# Side-chain swaps in a nanobody against an M22 glycoprotease

The target is a peptidase M22 glycoprotease from the Geobacteraceae family of bacteria, or possibly one domain of it. The site spans helices, strands and loops, mixing aromatic and aliphatic side chains with charged ones.

Target sequence: MICLCIETAAARVGIALTSDGRLLAESLLDAPGGRQNALLMPELQRLLDQNNLTTSRIDLFACATGPGSFTGVRTGIAATQGLALAAGKPCTAVSTLAMLAMNLPHAAWPVCPMLDARKNEVYTGLYRTDEHATQLTQDCVTAPADFLQRLNGPTIFVGDGALRYQALIRQTMGQNALFAPLSHQLIRPSSGCLLAEAALQNGTAVPPELLLPTYLRLSEAELSRQQKI

Starting nanobody: QVQLVESGGGLVQAGGSLRLSCAASGFTFADFDMAWYRQAPGKQRELVAAIIYTGIIAYADFVKGRFTISRGNAKNTVYLQMNSLSVEDTAVYYCATAVEGEGGTKDYYWGQGTQVTVSS

Structure prediction before any mutation:
């Protein structure tokens, strides 16, 4: 089984190819200023060529559907849908935060991935990691201080939101605040392939037409902002 | 300035049909996702259907097969054809669009809503 994962929800282009769970290729390109659209397809073609593959050989298409950049999520979904439709193959939506949490497999304590959402907010959630990333809370967008009040015990923080709010996290949680090394801060699209293969085995892969962005689902923070006209 | 105006709600018997319309102005219609949400009394607002800017259509699981979302070409209008209505479909229906806000976040623009009431 050959799996492709596209991750463009952060300020990057992330692409991974796996074969039977083994990594064939993985590429992470900075895409500041929303350049994901220009960089994605040339880089995918380069990786396919290096491995003597065409898109017709791909069996499963995984996509980071959010949370993250509005434009970035839309870019990744459009590319993934187009490729999967042309190949006649299933898709899997994967959480950007679940992928980031998998930077720390078999963690001794819960993992809290945090992505900077601007406006003093983060995209975040709490996960237990082993071979997979299992949600302990739903993904949300919230003020970091508010989310930290829900935590009770040692927690491993990872992501650019955790780095931005490191002082607040340490002040709030003290000895319970643990941080992933700087080398573990980038979302790996190969984790998207892993999560997508598990989802296929569990029957939750979908046709490309049903690959949807998470921003269509309203969060508590988004509902609260509507009330402030 | 973005403005969304819903119409076509009303009272209908179970098993019946309604067609909702949403007229949009103040933005380039083709560049935006358009969606219908609904909110029943005491419940949170939930997605019903969306047309993503790429033309891909999404439906919530509870409405699959009964509702159809579509776009009016030159009219800046999105439609929701609702068939086989049941009492559980009673809600205020909102047209919405999501746009990129400051720093890559999402901002939502909402219409005022149109009431749909399904009697048994």
């Amino acid at each position: 089984m050959i799996c492709l994962c596209i991750e463009t929800a952060a300020a990057r282009v992330g692409i991974a190819l796996t074969s039977d769970g083994r990594l064939l290729a993985e590429s992470l390109l900075d895409a500041p200023g929303g350049r994901q659209n220009a960089l994605l397809m040339p880089e995918l073609q380069r990786l396919l060529d290096q491995n003597n593959l065409t898109t017709s050989r791909i069996d499963l298409f995984a996509c980071a559907t959010g949370p993250g950049s509005f434009t970035g999520v839309r870019t990744g979904i459009a590319a993934t849908q187009g490729l999967a439709l042309a190949a006649g193959k299933p898709c899997t939506a994967v959480s950007t935060l679940a992928m980031l949490a998998m930077n720390l497999p078999h963690a001794a304590w819960p993992v809290c991935p945090m992505l900077d959402a601007r406006k003093n907010e983060v995209y975040t959630g709490l996960y237990r990691t082993d071979e997979h990333a299992t949600q302990l809370t739903q993904d949300c967008v919230t003020a970091p201080a508010d989310f930290l009040q829900r935590l009770n015990g040692p927690t491993i923080f990872v992501g650019d939101g955790a780095l931005r709010y490191q002082a607040l996290i340490r002040q709030t949680m003290g000895q319970n605040a643990l941080f992933a090394p700087l080398s573990h801060q980038l979302i790996r699209p190969s984790s998207g392939c892993l999560l997508a293969e598990a989802a296929l085995q569990n029957g939750t892969a979908v046709p490309p037409e049903l690959l949807l962005p998470t921003y269509l689902r309203l969060s508590e923070a988004e509902l609260s902002r509507q009330q402030k006209i | 300035q973005v403005q969304l105006v819903e119409s076509g709600g009303g009272l209908v018997q179970a098993g019946g049909s309604l067609r909702l319309s949403c007229a949009a102005s103040g933005f380039t219609f083709a560049d935006f996702d358009m969606a219908w949400y609904r909110q029943a009394p005491g419940k949170q607002r939930e997605l019903v259907a969306a047309i993503i800017y790429t033309g891909i259509i999404a439906y919530a699981d509870f409405v699959k097969g009964r509702f159809t979302i579509s776009r009016g070409n030159a009219k800046n209008t999105v439609y929701l054809q609702m068939n086989s209505l049941s009492v559980e479909d009673t809600a205020v229906y909102y047209c919405a669009t999501a746009v990129e806000g400051e720093g890559g976040t999402k901002d939502y623009y909402w219409g005022q809503g149109t009431q749909v009431t399904v009697s048994s």

Residues are numbered sequentially along each chain, without an antibody numbering scheme. Every structure and every change in binding described here is computed, and none has been measured. Each step alters the parent sequence, meaning the best design so far, in the nanobody's binding loops, or CDRs.

## Step 1: Glu100Trp

Glu100 sits in the binder's CDR3. Its contacts are unknown, because the starting design cannot be placed reliably on the target. With tryptophan here, predicted binding is reduced. The variant's placement is also uncertain, so no contact explains the loss, and the swap is dropped.

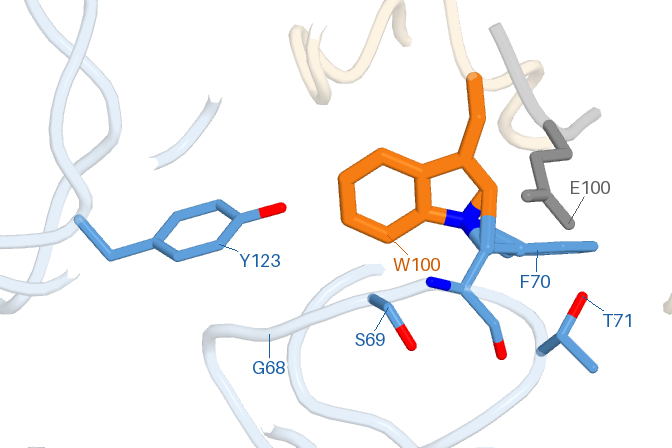
Glu100Trp near target Phe70, Thr71 and Tyr123, with the old side chain in gray, the new one in orange and target residues in blue. Dashes in these pictures mark polar contacts in a single prediction; the text goes by what most predictions agree on, which may be fewer bonds.

## Step 2: Glu100Asn

The same glutamate, its partners still unknown, becomes a shorter, neutral asparagine. This variant is expected to be a weaker binder. Again there is no trustworthy structure to interpret, and glutamate stays.

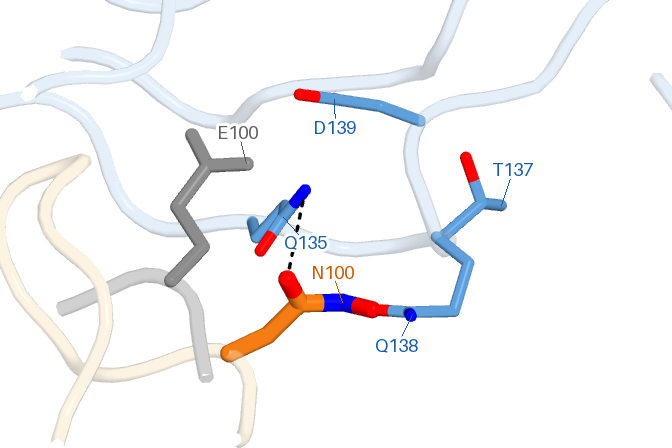
Glu100Asn near target Gln135, Thr137, Gln138 and Asp139, with the old binder overlaid on the new pose.

## Step 3: Lys106Ala

Lys106, another CDR3 residue with undefined contacts, is trimmed to alanine. The design is predicted to bind more tightly and becomes the parent sequence.

The nanobody now has a well-defined position, with Ala106 nestled against target Phe70 and Tyr215. A methyl group probably fits beside these rings more easily than a long, charged side chain.

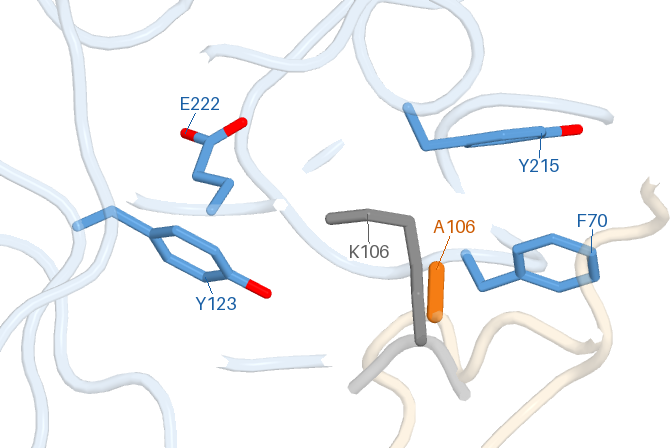
Lys106Ala with target Phe70, Tyr123, Tyr215 and Glu222.

## Step 4: Ala58Gln

In CDR2, Ala58 rests against target Leu212. Glutamine leaves predicted binding about unchanged and is not kept.

Gln58 hydrogen-bonds to the backbone of target Glu209 and contacts that residue, Leu210 and Leu212. The nanobody also shifts, gaining framework packing but losing hydrogen bonds from its Asp33 and Tyr37 and bringing its Arg45 near the like-charged target Arg217. The gains and costs may cancel.

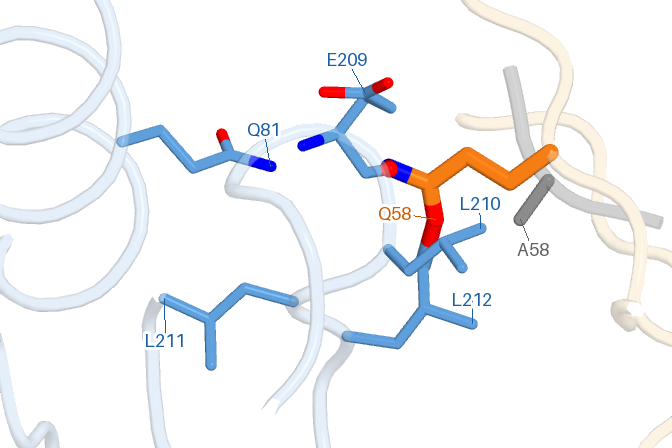
Ala58Gln with target Glu209, Leu210 and Leu212.

## Step 5: Glu100Phe

In the parent sequence, Glu100 now lies against target Phe70 and hydrogen-bonds to Thr71. Swapping in phenylalanine sharply reduces predicted binding, so the parent stands.

The complex can no longer be modelled with confidence. Phenylalanine cannot make that hydrogen bond, which may account for part of the loss.

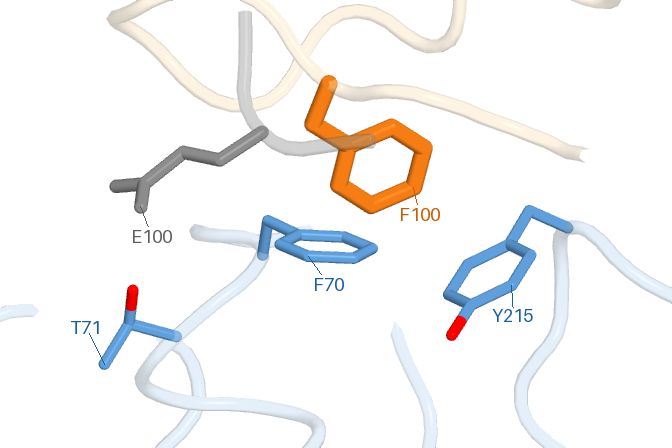
Glu100Phe with target Phe70, Thr71 and Tyr215.

## Step 6: Ile56Val

Ile56 in CDR2 touches target Gln81 and Glu209. With valine, one carbon smaller, predicted binding is essentially the same.

Both contacts survive, and binder Glu102 picks up one with target Lys119. The extra carbon seems to matter little, and the parent sequence keeps isoleucine.

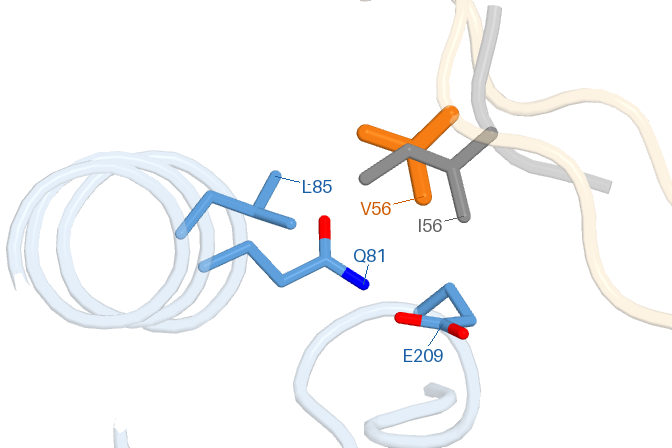
Ile56Val with target Gln81, Leu85 and Glu209.

## Step 7: Ala50Lys + Glu102His

Ala50 in CDR2 only grazes target Leu216, as Glu102 in CDR3 does target Arg118. The double variant is predicted to bind far more weakly, and neither swap is retained.

No reliable placement remains. Lysine may crowd a space suited to alanine, or losing the acid may hurt near target Arg118 and Lys119, but the two effects cannot be separated.

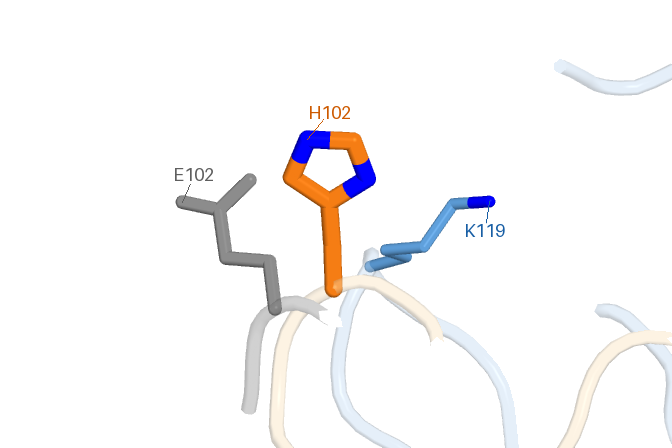
Glu102His with target Lys119.

## Step 8: Glu100Leu

Leucine replaces the binder glutamate that contacts target Phe70 and Thr71. Predicted binding is reduced, and the swap is discarded.

The binding geometry is again uncertain. Tryptophan, asparagine, phenylalanine and leucine all fall short, suggesting that this position benefits from glutamate's combination of reach and a charged, hydrogen-bonding tip.

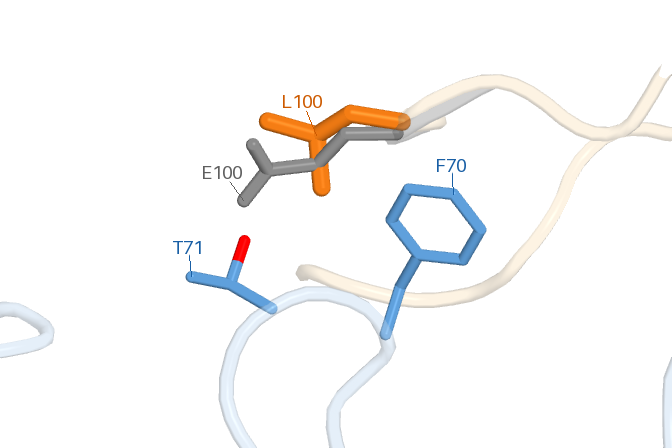
Glu100Leu with target Phe70 and Thr71.

## Step 9: Thr105Arg

Thr105 in CDR3 sits against target Ala117. The arginine variant is expected to be a stronger binder and is carried forward.

Arg105 keeps that contact, adds a hydrogen bond to the Ala117 backbone and forms a salt bridge with target Glu121. Its length and positive charge likely let it engage an acid that threonine cannot.

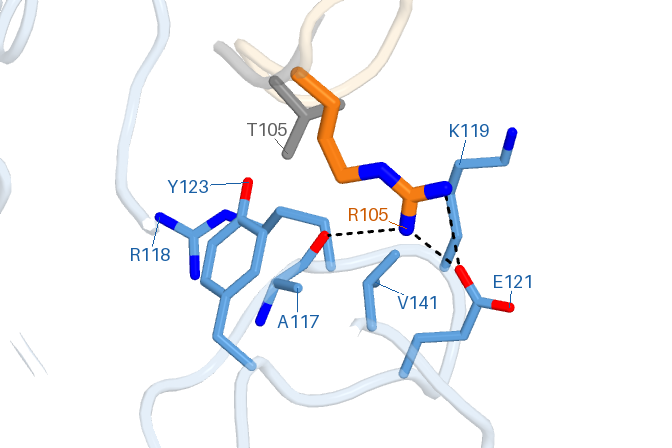
Thr105Arg with target Ala117, Glu121 and their neighbors.

## Step 10: Val99Ile

Val99 in CDR3 just brushes target Phe70. Enlarging it to isoleucine makes no clear difference to predicted binding. The contact remains marginal, so the added carbon apparently finds little to hold, and valine stays.

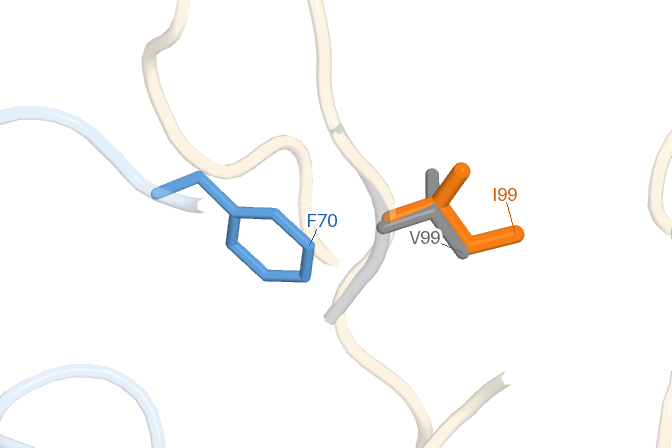
Val99Ile with target Phe70.

## Step 11: Glu102Asp

Binder Glu102, which now forms a salt bridge with target Lys119, is shortened to aspartate. Predicted binding holds roughly steady, and the swap is not adopted.

Asp102 still touches the lysine without bridging to it, and binder Tyr108 loses contact with target Gln226. This salt bridge may be worth little, as is common for charge pairs exposed to water.

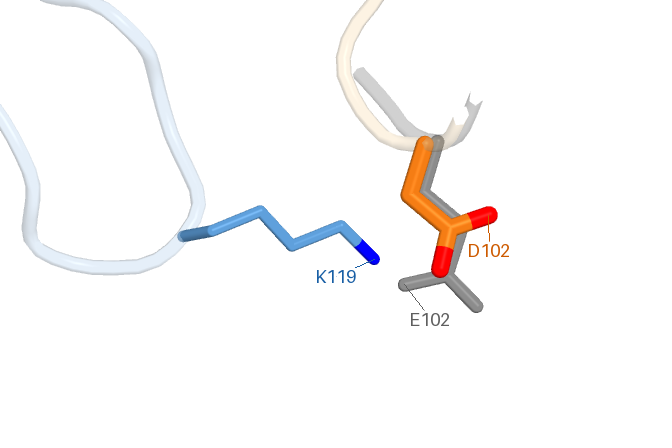
Glu102Asp with target Lys119.

## Step 12: Phe32Tyr + Tyr108Leu

Phe32 in CDR1 leans on target Phe70, while Tyr108 in CDR3 meets target Tyr215, Leu218 and Gln226. With both swapped, predicted binding is improved, and the pair enters the parent sequence.

Tyr32 stays against Phe70, and Leu108 retains only Gln226. Binder Asp33 loses its hydrogen bond to target Tyr215, and binder Gln44 its contact with target Glu220. These contacts do not explain the gain, and neither swap can be credited alone.

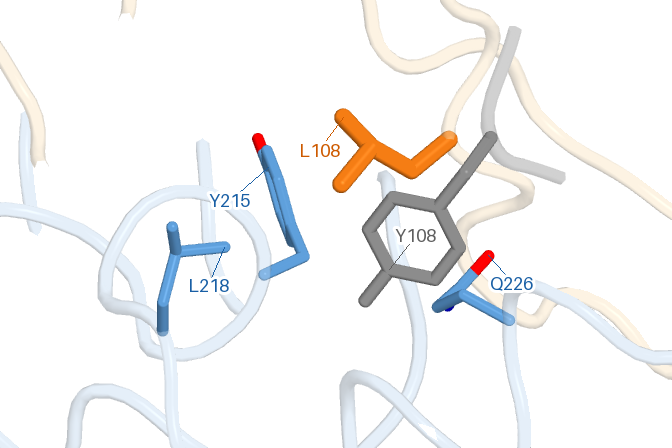
Tyr108Leu with target Tyr215, Leu218 and Gln226.

## Step 13: Tyr59Arg

Tyr59 in CDR2 makes glancing contact with target Leu210. Predicted binding is about unchanged with arginine, which touches the leucine just as lightly. The position seems peripheral, and tyrosine remains.

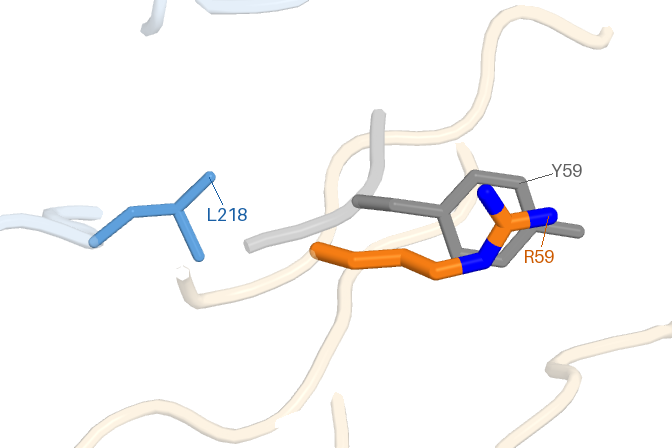
Tyr59Arg with target Leu218.

## Step 14: Ile52Leu

Ile52 in CDR2 scarcely reaches target Leu212 and Leu216. With leucine, the nanobody is predicted to bind more tightly, and the swap is kept.

Leu52 settles against Leu212, although binder Asp33 loses contact with Leu216. Moving the branch one carbon outward probably gives a better fit at the same size.

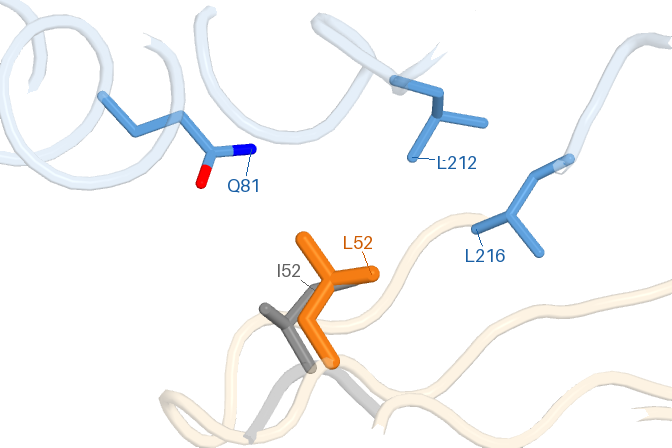
Ile52Leu with target Gln81, Leu212 and Leu216.

## Phe32Tyr + Ile52Leu + Thr105Arg + Lys106Ala + Tyr108Leu

The best design in the series carries these five swaps. Its interface is modelled with confidence, and it is expected to be a much stronger binder than the starting nanobody.

Final sequence: QVQLVESGGGLVQAGGSLRLSCAASGFTFADYDMAWYRQAPGKQRELVAAILYTGIIAYADFVKGRFTISRGNAKNTVYLQMNSLSVEDTAVYYCATAVEGEGGRADLYWGQGTQVTVSS

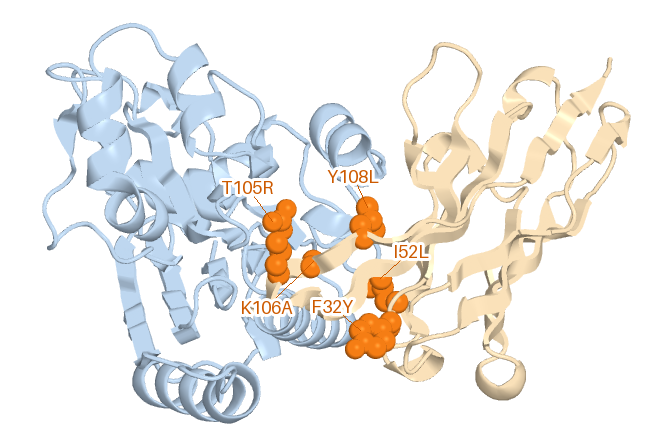
The whole final complex, with the target in pale blue, the binder in pale orange and side chains that differ from the start as orange spheres.

## What this target wants from a binder

The predictions favor close packing around target Phe70 and Tyr215. Binder Tyr32, Glu100 and Ala106 gather around Phe70, Gly104 hydrogen-bonds to its backbone, and Ala98 and Ala106 meet Tyr215. Among the residues tried, the preferences are small alanine at 106, glutamate at 100 and, at 105, an arginine that reaches target Glu121. Tyr32 and Leu108 are favored as a pair.

CDR2 supplies aliphatic contacts, with Leu52 and Ala58 on target Leu212, and Ile56 against target Gln81, Leu85 and Glu209. Valine is also tolerated at 56. Binder Asp31 and Tyr53 engage target Arg74, while framework Tyr37, Gln44 and Trp110 extend the modelled interface, though no swap tests these five.

The predictions argue against lysine at binder position 106, hydrophobic residues or asparagine at 100, and the combination Ala50Lys + Glu102His. They show little to gain from swaps that leave a marginal contact marginal, as at 59 and 99.